A study guide to binder design against a DUF4402 domain-containing protein

How does a small helical protein hold on to a surface made of strand and loop? The target is a DUF4402 domain-containing protein from a Bacteroidales bacterium. The site mixes small residues such as alanine and glycine, a few greasy side chains, two acidic ones, and stretches of exposed backbone that can hydrogen-bond. A binder must match this polarity without being too bulky to sit close. Everything here is computed, not measured: the structures are models, and each result is a binding prediction taken from a model's score of the interface.

Target sequence: MKKILAFSIVLLAFTAGAFAQNTDTEQTIATATIVGPLTLTKVSDMDFGTIAVSGTAGTVQLGTDNSRTPAGGVSLVPPAAGTAASFTVAGQANETFAIELPVDGTVVLTGAGPDMPVNGFVHSITTAPQLDGTGAAAFTVGATLSVAASQASGVYTSANFPVTVSYN

The starting binder has 69 residues, with two helices that face the target and a short loop between them.

Starting design: QSEQRRQIKKEQRKLLRNTMKNQRIQMQQMRQLLRQAPKRRQKRIRQKMRVMRKSHRSTIRILRAQIAD

This is the structural model for those sequences.
């Protein structure tokens, strides 16, 4: 009688264990990362300087180092340097950021003569752009100006064009 | 006249070389932009690169034609 009762208790305990769980709980966490605001400040506008023209079209390439390189029928009126557009960036220390420049075909200088295209936008940072340990960065922007044969004299100016920075 | 033509061709070849160099730098910077971009920006950046490559090819075709004349 005791051996049969013990065997039955073990069997019932085994079957009861199969239906024990009516609730299950797991734990999780949430994280968020807060970064400082990303601010772009223009220090200087782009200036191709003074350019002499001829009966042959040409270009002036403005480097990120303010250098001017004439080609074709243009020559430079001193001073030799122009002004690359220049910017400072403030934000979260050591964070990388992206620089977006105008694509070719979107910027012109307007004045008395034909529109002069500004293409070939490039910036001065040779690696991935990154804020330093103080949350600061700086860069310059160069481009190439196309000048028609016998371009009419005067001052030519662009409309505003965007330079955009963003966190990655 | 012959000397003048030679000088014009020299300046046109310089223009071609400088243009190709700048186009290479632009594409290098666009590729860096794409490498670091989050997925949500990549389609737009690739589209800008396609437009820029088309513009680059058109510009080079024109410059080469001018030298050939």
């Amino acid at each position: 009688m005791k051996k049969i009762l013990a065997f039955s208790i073990v069997l019932l305990a085994f079957t009861a264990g199969a239906f024990a769980q009516n609730t299950d709980t797991e734990q999780t966490i949430a994280t968020a990362t807060i970064v400082g605001p990303l601010t772009l400040t223009k220090v200087s506008d782009m200036d191709f300087g003074t350019i002499a023209v001829s009966g042959t079209a040409g270009t002036v390439q403005l480097g990120t180092d303010n250098s001017r390189t004439p080609a074709g029928g243009v020559s430079l009126v001193p001073p030799a340097a122009g002004t690359a557009a220049s910017f400072t960036v403030a934000g979260q220390a050591n964070e990388t950021f992206a620089i977006e420049l105008p694509v070719d075909g979107t910027v012109v200088l307007t004045g008395a003569g034909p529109d002069m295209p500004v293409n070939g936008f490039v910036h001065s940072i040779t690696t991935a752009p990154q804020l330093d340990g103080t949350g600061a960065a700086a860069f310059t922007v160069g481009a190439t100006l196309s000048v028609a044969a016998s371009q009419a004299s005067g001052v030519y100016t662009s409309a505003n064009f965007p330079v955009t920075v963003s966190y990655n | 006249q012959s000397e003048q033509r030679r000088q014009i061709k020299k300046e046109q070849r310089k223009l071609l070389r400088n243009t190709m160099k700048n186009q290479r730098i632009q594409m290098q910077q666009m590729r860096q932009l794409l490498r670091q971009a989050p997925k949500r920006r990549q389609k737009r950046i690739r589209q800008k690169m396609r437009v820029m490559r088309k513009s680059h090819r058109s510009t080079i075709r024109i410059l080469r034609a001018q030298i050939a004349d």

In each trial, one mutation is made in the template, the best design so far. A mutation that outperforms the template is carried forward; otherwise the template stays as it is.

Problem: Trial 1 makes the mutation Q26Y in the middle of helix 1, trading an amide for a larger aromatic phenol. Does the interface accept it?

Solution: Q26Y underperforms in silico by a wide margin, and the template is kept. There, the binder's Q26 hydrogen-bonds to the target's D104 and to the backbone of F121, and lies against G120 and V122. With Y26 the model settles on no reliable pose, so its new contacts can't be read. A likely reason is that the bulky ring cannot replace the compact amide.

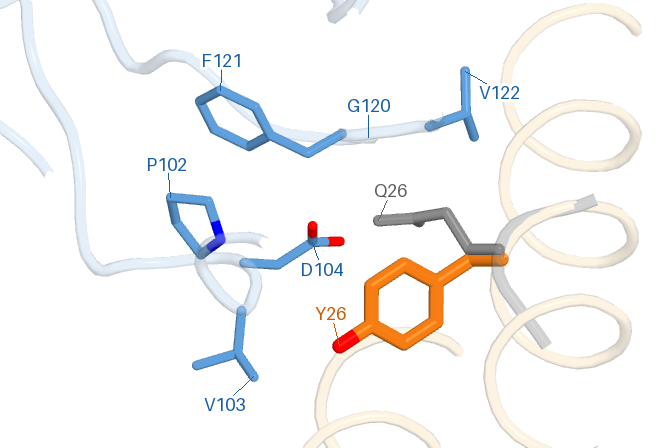
Close-up of Q26Y laid onto the earlier design's pose, with the old side chain gray, the new one orange, and target residues P102, V103, D104, G120, F121 and V122 blue. Only one of the repeated predictions is pictured each time, with dashes for its possible hydrogen bonds; the text follows the consensus of the predictions, so the two can differ.

Problem: Trial 2 tests N22D, one helical turn before Q26. The two side chains are nearly the same size, but aspartate is negatively charged. Does the charge matter?

Solution: N22D falls far behind the template in silico and is dropped. N22 hydrogen-bonds to the backbone of the target's G120 and packs against that glycine; D22 gives no trustworthy pose. Since size barely changes, the added negative charge is the plausible culprit.

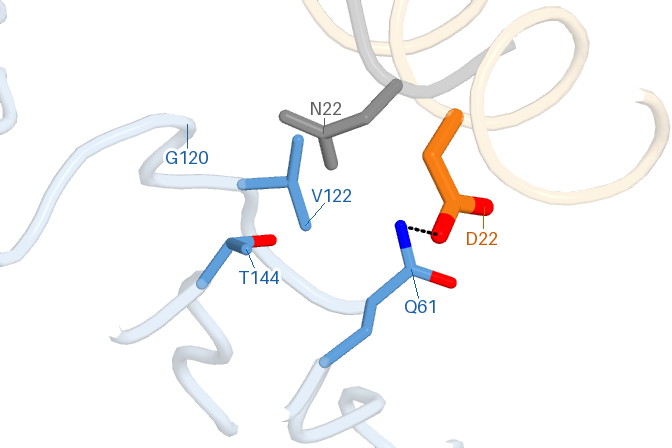
Close-up of N22D with target residues Q61, G120, V122 and T144.

Problem: Trial 3 moves to helix 2 with M52Q, which swaps a greasy side chain for a polar one of similar length. Which does the target prefer here?

Solution: M52Q outperforms the template in silico by a wide margin and is carried forward. M52 only packs against the target's V103. Q52 keeps that contact, reaches D104 as well, and hydrogen-bonds to both its side chain and its backbone. The gain probably comes from a polar group meeting a polar neighbor.

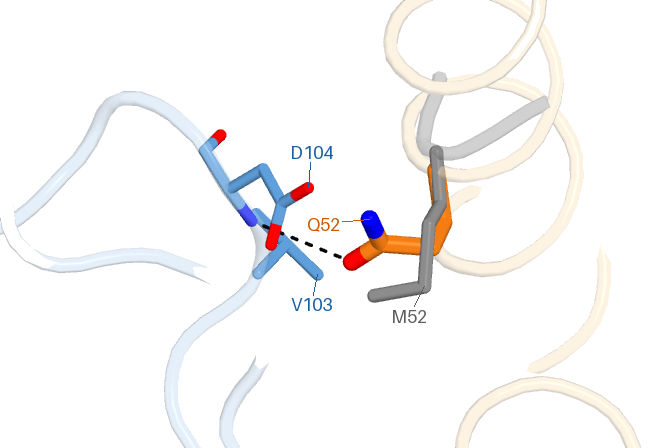
Close-up of M52Q with target residues V103 and D104.

Problem: Trial 4 makes R41P near the start of helix 2, replacing a long, charged side chain with a rigid ring. Can the design absorb the change?

Solution: No: R41P underperforms in silico, and heavily, so R41 stays. In the template, R41 hydrogen-bonds to the backbone of the target's Y167, while P41 leaves no dependable pose. Proline cannot make that side-chain bond and often disturbs helices, and either could contribute.

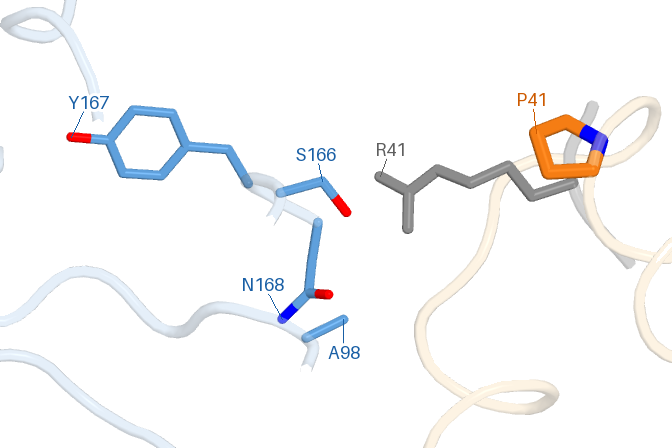
Close-up of R41P with target residues A98, S166, Y167 and N168.

Problem: Trial 5 shortens a side chain in helix 1 with L15A. Is the lost greasy surface missed?

Solution: Apparently not, as L15A outperforms the template in silico and becomes part of it. L15 packs on the target's T59 and A71; A15 keeps only A71. Nearby, however, E11 gains a backbone-to-backbone hydrogen bond with G72, and K14 now packs on A71. The smaller residue may let the helix sit closer.

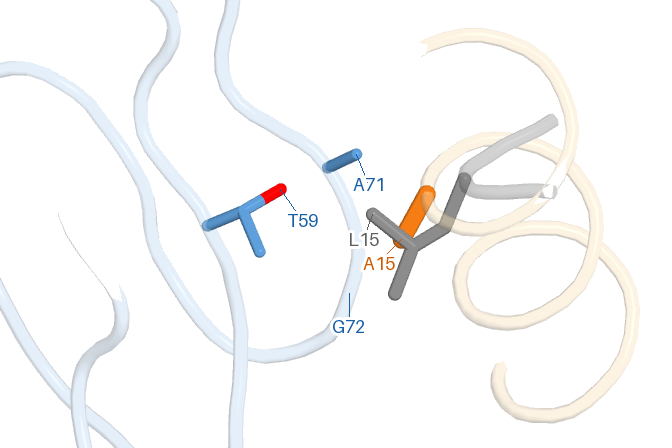
Close-up of L15A with target residues T59, A71 and G72.

Problem: Trial 6 places a charge in the loop between the helices with P38D. Does a polar loop residue do as well as proline?

Solution: P38D underperforms in silico, and the template keeps its proline. P38 packs on the target's N168, whereas D38 holds no lasting contact with the target. The lost packing is a reasonable explanation.

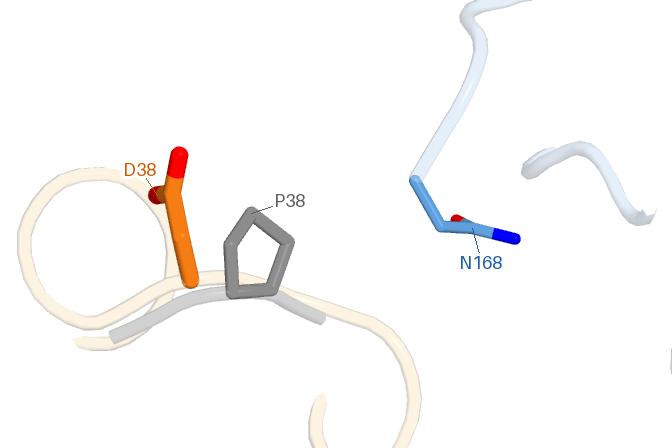
Close-up of P38D with target residue N168.

Problem: Trial 7 adds a single methylene group in helix 2 with V51I. Does slightly more greasy surface help?

Solution: V51I performs on a par with the template in silico, so it is not adopted. Both side chains only graze the target's V103. The binder's I8 picks up packing on T56, without visible benefit. A position this marginal probably has little influence.

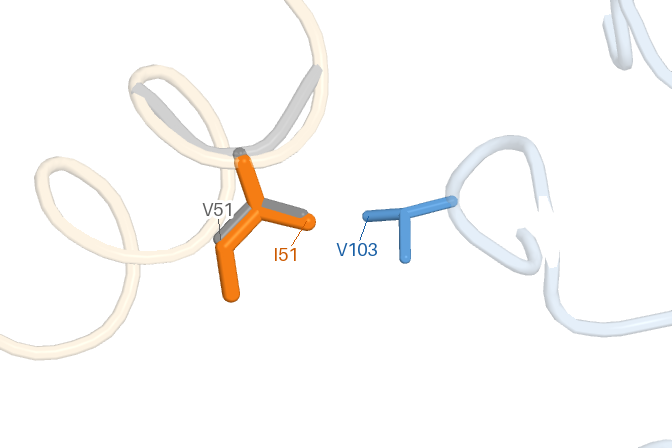
Close-up of V51I with target residue V103.

Problem: Trial 8 trims the end of helix 1 with Q36S, which keeps a polar group but shortens its reach. What does the shorter side chain cost?

Solution: In silico, Q36S neither outperforms nor underperforms the template, which stays unchanged. That is surprising, because Q36 hydrogen-bonds to N168 and to the backbone of F97 on the target, while S36 merely brushes N168. A15 also loses its packing on A71. The contacts do not explain why the result holds level.

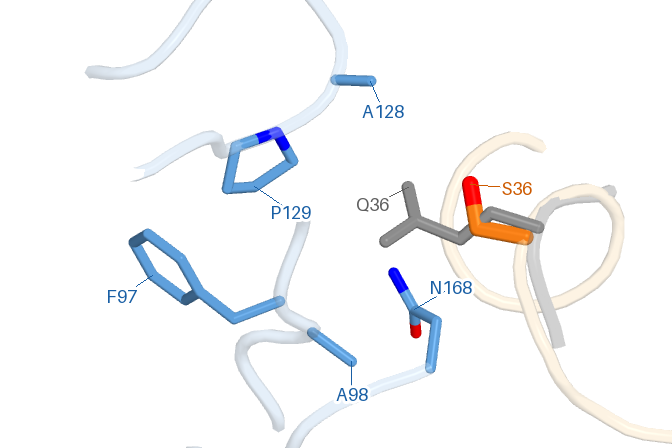
Close-up of Q36S with target residues F97, A98, A128, P129 and N168.

Problem: Trial 9 removes a whole side chain from helix 1 with N18G. Is N18 doing any work?

Solution: Little, it seems: N18G roughly equals the template in silico and is not carried forward. N18 lightly touches the target's Q61, T69 and A71, and G18 lightly touches only Q61. With so little contact to begin with, there is not much to lose.

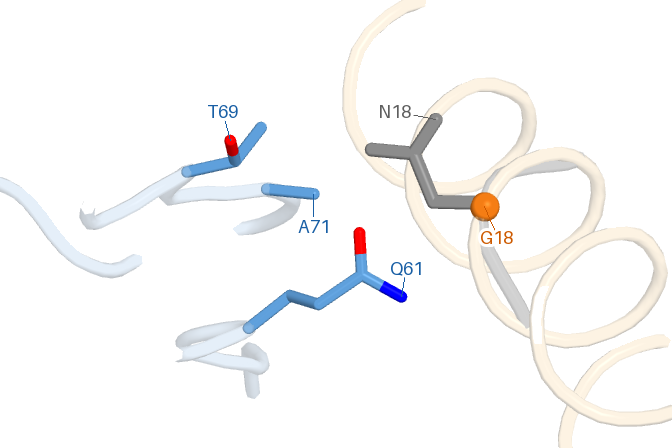
Close-up of N18G with target residues Q61, T69 and A71.

Problem: Trial 10 neutralizes an acid in helix 1 with E11Q, at almost constant size. Does the carboxylate matter?

Solution: E11Q underperforms in silico, and E11 is retained. Both residues pack on the target's G72 and share a backbone-to-backbone hydrogen bond with it, but only the E11 side chain also bonds to the G72 backbone. Elsewhere, K14 and A15 lose packing on A71 and N22 loses G120, while S55 gains a hydrogen bond to D104. The missing side-chain bond may contribute, but the other shifts blur the cause.

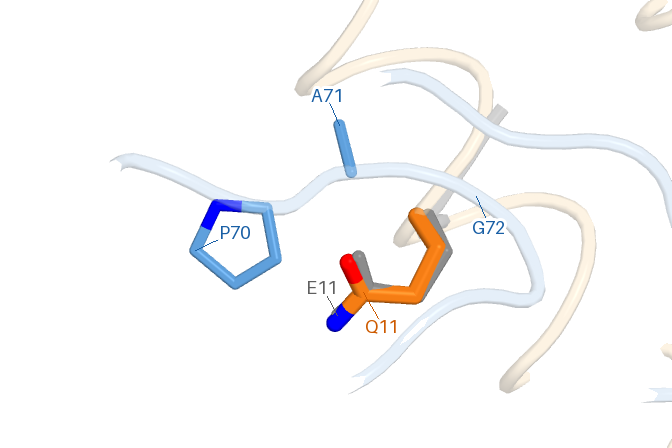
Close-up of E11Q with target residues P70, A71 and G72.

Problem: Trial 11 introduces a long, positively charged side chain near the end of helix 1 with Q32R. Does the extra reach find a partner?

Solution: Q32R matches the template in silico, and Q32 remains. The contact moves from the target's A128 to T127. Q36 gains packing on A128 but gives up its packing on N168 and its bond to the F97 backbone. R32 finds no acidic partner, which may be why its charge brings no advantage.

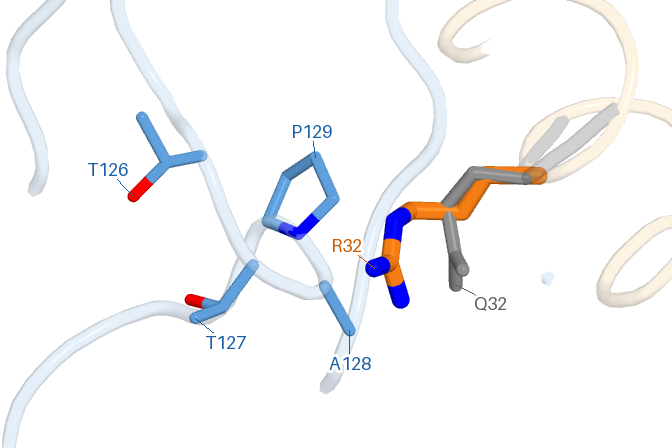
Close-up of Q32R with target residues T126, T127, A128 and P129.

Problem: Trial 12 makes Q29I in helix 1, replacing an amide with a branched greasy side chain beside a valine of the target. Is that a better match?

Solution: Q29I trails far behind in silico and is rejected. Q29 packs on V122 and H123 and hydrogen-bonds to the H123 backbone; I29 keeps only the V122 packing. Isoleucine's side chain cannot hydrogen-bond, which probably accounts for much of the loss.

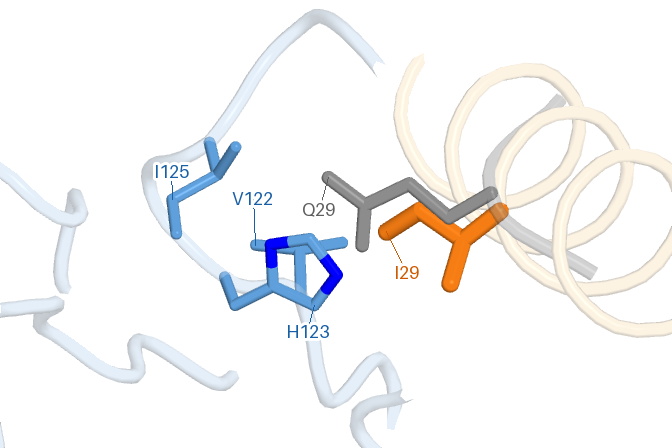
Close-up of Q29I with target residues V122, H123 and I125.

Problem: Trial 13 removes a positive charge from helix 2 with R44M. Can a flexible greasy side chain stand in?

Solution: R44M underperforms in silico, leaving the template as it was. R44 forms a salt bridge with the target's E100, which M44 only skims. R41 forms a new salt bridge with E100, yet this does not restore the prediction. Losing a charge opposite an acid is the likely reason.

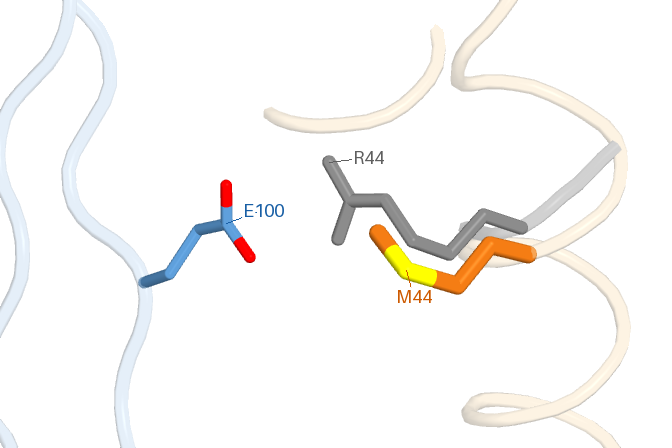
Close-up of R44M with target residue E100.

Problem: Trial 14 returns to position 15 with A15T, adding a little bulk and a hydroxyl. Is there room for it?

Solution: A15T underperforms the template in silico, and alanine stays. A15 packs on the target's A71, while T15 has only faint contact with T59, A71 and G72. E11 loses its backbone-to-backbone bond with G72, and K14 its packing on A71. As with leucine here, the extra size may hold the helix off.

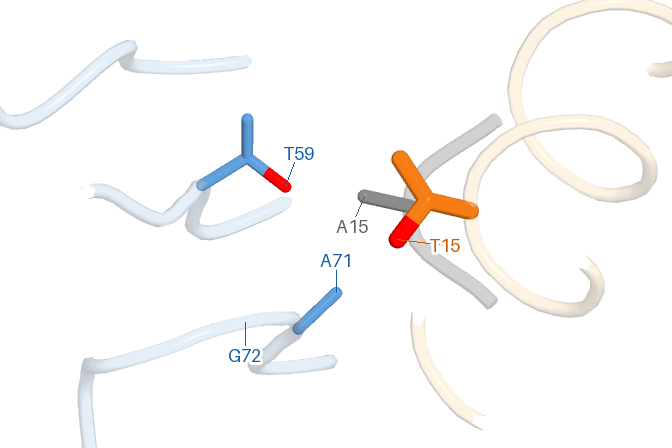
Close-up of A15T with target residues T59, A71 and G72.

Problem: Trial 15 revisits position 41 with R41A, which shortens the side chain but, unlike proline, suits a helix. Is that enough?

Solution: R41A still underperforms in silico, though less severely than R41P, and arginine stays. The hydrogen bond to the Y167 backbone disappears and A41 has no stable contact with the target. L33 also loses packing on A98, and P38 on N168. The arginine side chain itself therefore seems useful.

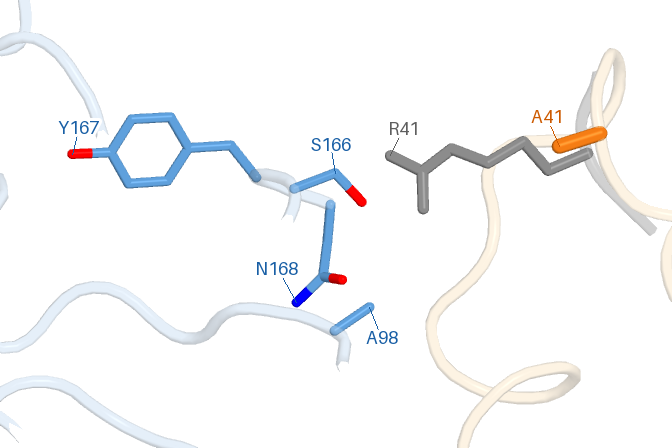
Close-up of R41A with target residues A98, S166, Y167 and N168.

Problem: Trial 16 revisits position 26 with Q26F, an aromatic ring without tyrosine's hydroxyl. Does that rescue the aromatic idea?

Solution: Q26F underperforms in silico by a wide margin, and the template stands. F26 packs on V103 but loses the hydrogen bonds to D104 and the F121 backbone, along with the packing on G120 and V122. N22 gains bonds to Q61 and T144 but leaves G120. A ring without hydrogen-bonding groups is a poor substitute for the amide.

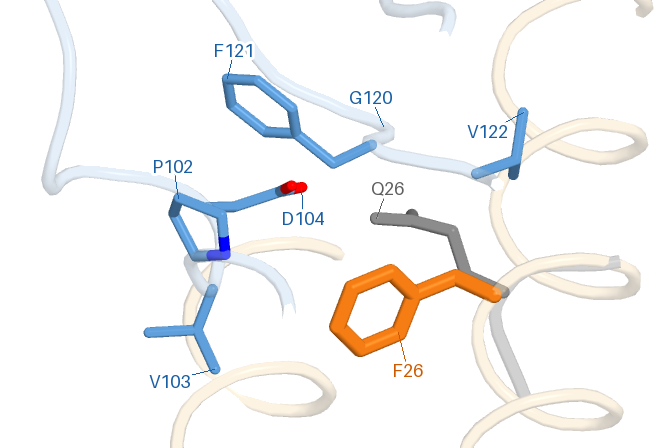
Close-up of Q26F with target residues P102, V103, D104, G120, F121 and V122.

The overall best is thus the starting design with M52Q + L15A, which outperforms the start in silico by a wide margin.

Final design: QSEQRRQIKKEQRKALRNTMKNQRIQMQQMRQLLRQAPKRRQKRIRQKMRVQRKSHRSTIRILRAQIAD

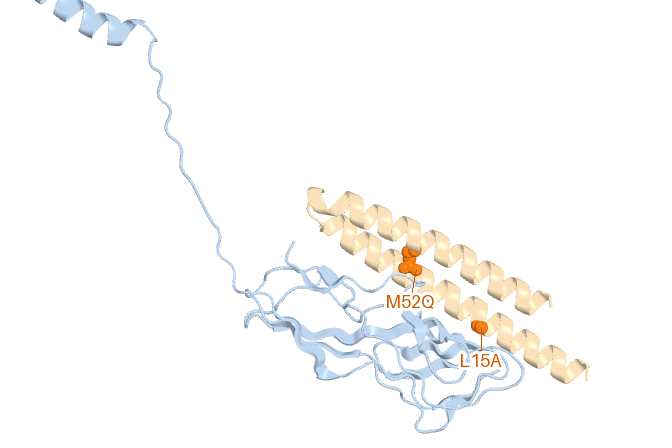
The whole final complex, with the target pale blue, the binder pale orange, and the side chains that differ from the start shown as orange spheres.

What does this target want from a binder? Along the middle of helix 1, the predictions favor neutral amides: glutamine at 26 and 29, beside the target's D104, G120, F121, V122 and H123, and asparagine rather than aspartate at 22. Aromatic rings at 26 and isoleucine at 29 are best avoided. Glutamine at 52, on helix 2, suits V103 and D104 better than methionine does.

Near A71 and G72, the predictions favor a small residue at 15, where alanine outperforms both leucine and threonine. Glutamate is preferred to glutamine at 11, though several contacts shift together there. On helix 2, arginine at 44 faces the acidic E100, and arginine at 41 reaches the Y167 backbone; alanine, and especially proline, are poor choices at 41. In the loop, proline at 38 is favored over aspartate.

Positions 18, 32, 36 and 51 tolerate the single changes tried, so they look like freer places to vary, although the result at 36 remains unexplained. Overall, the predictions favor polar side chains matched to exposed backbone and acids, and little bulk where the helix runs close. Whether the final design really binds is unknown.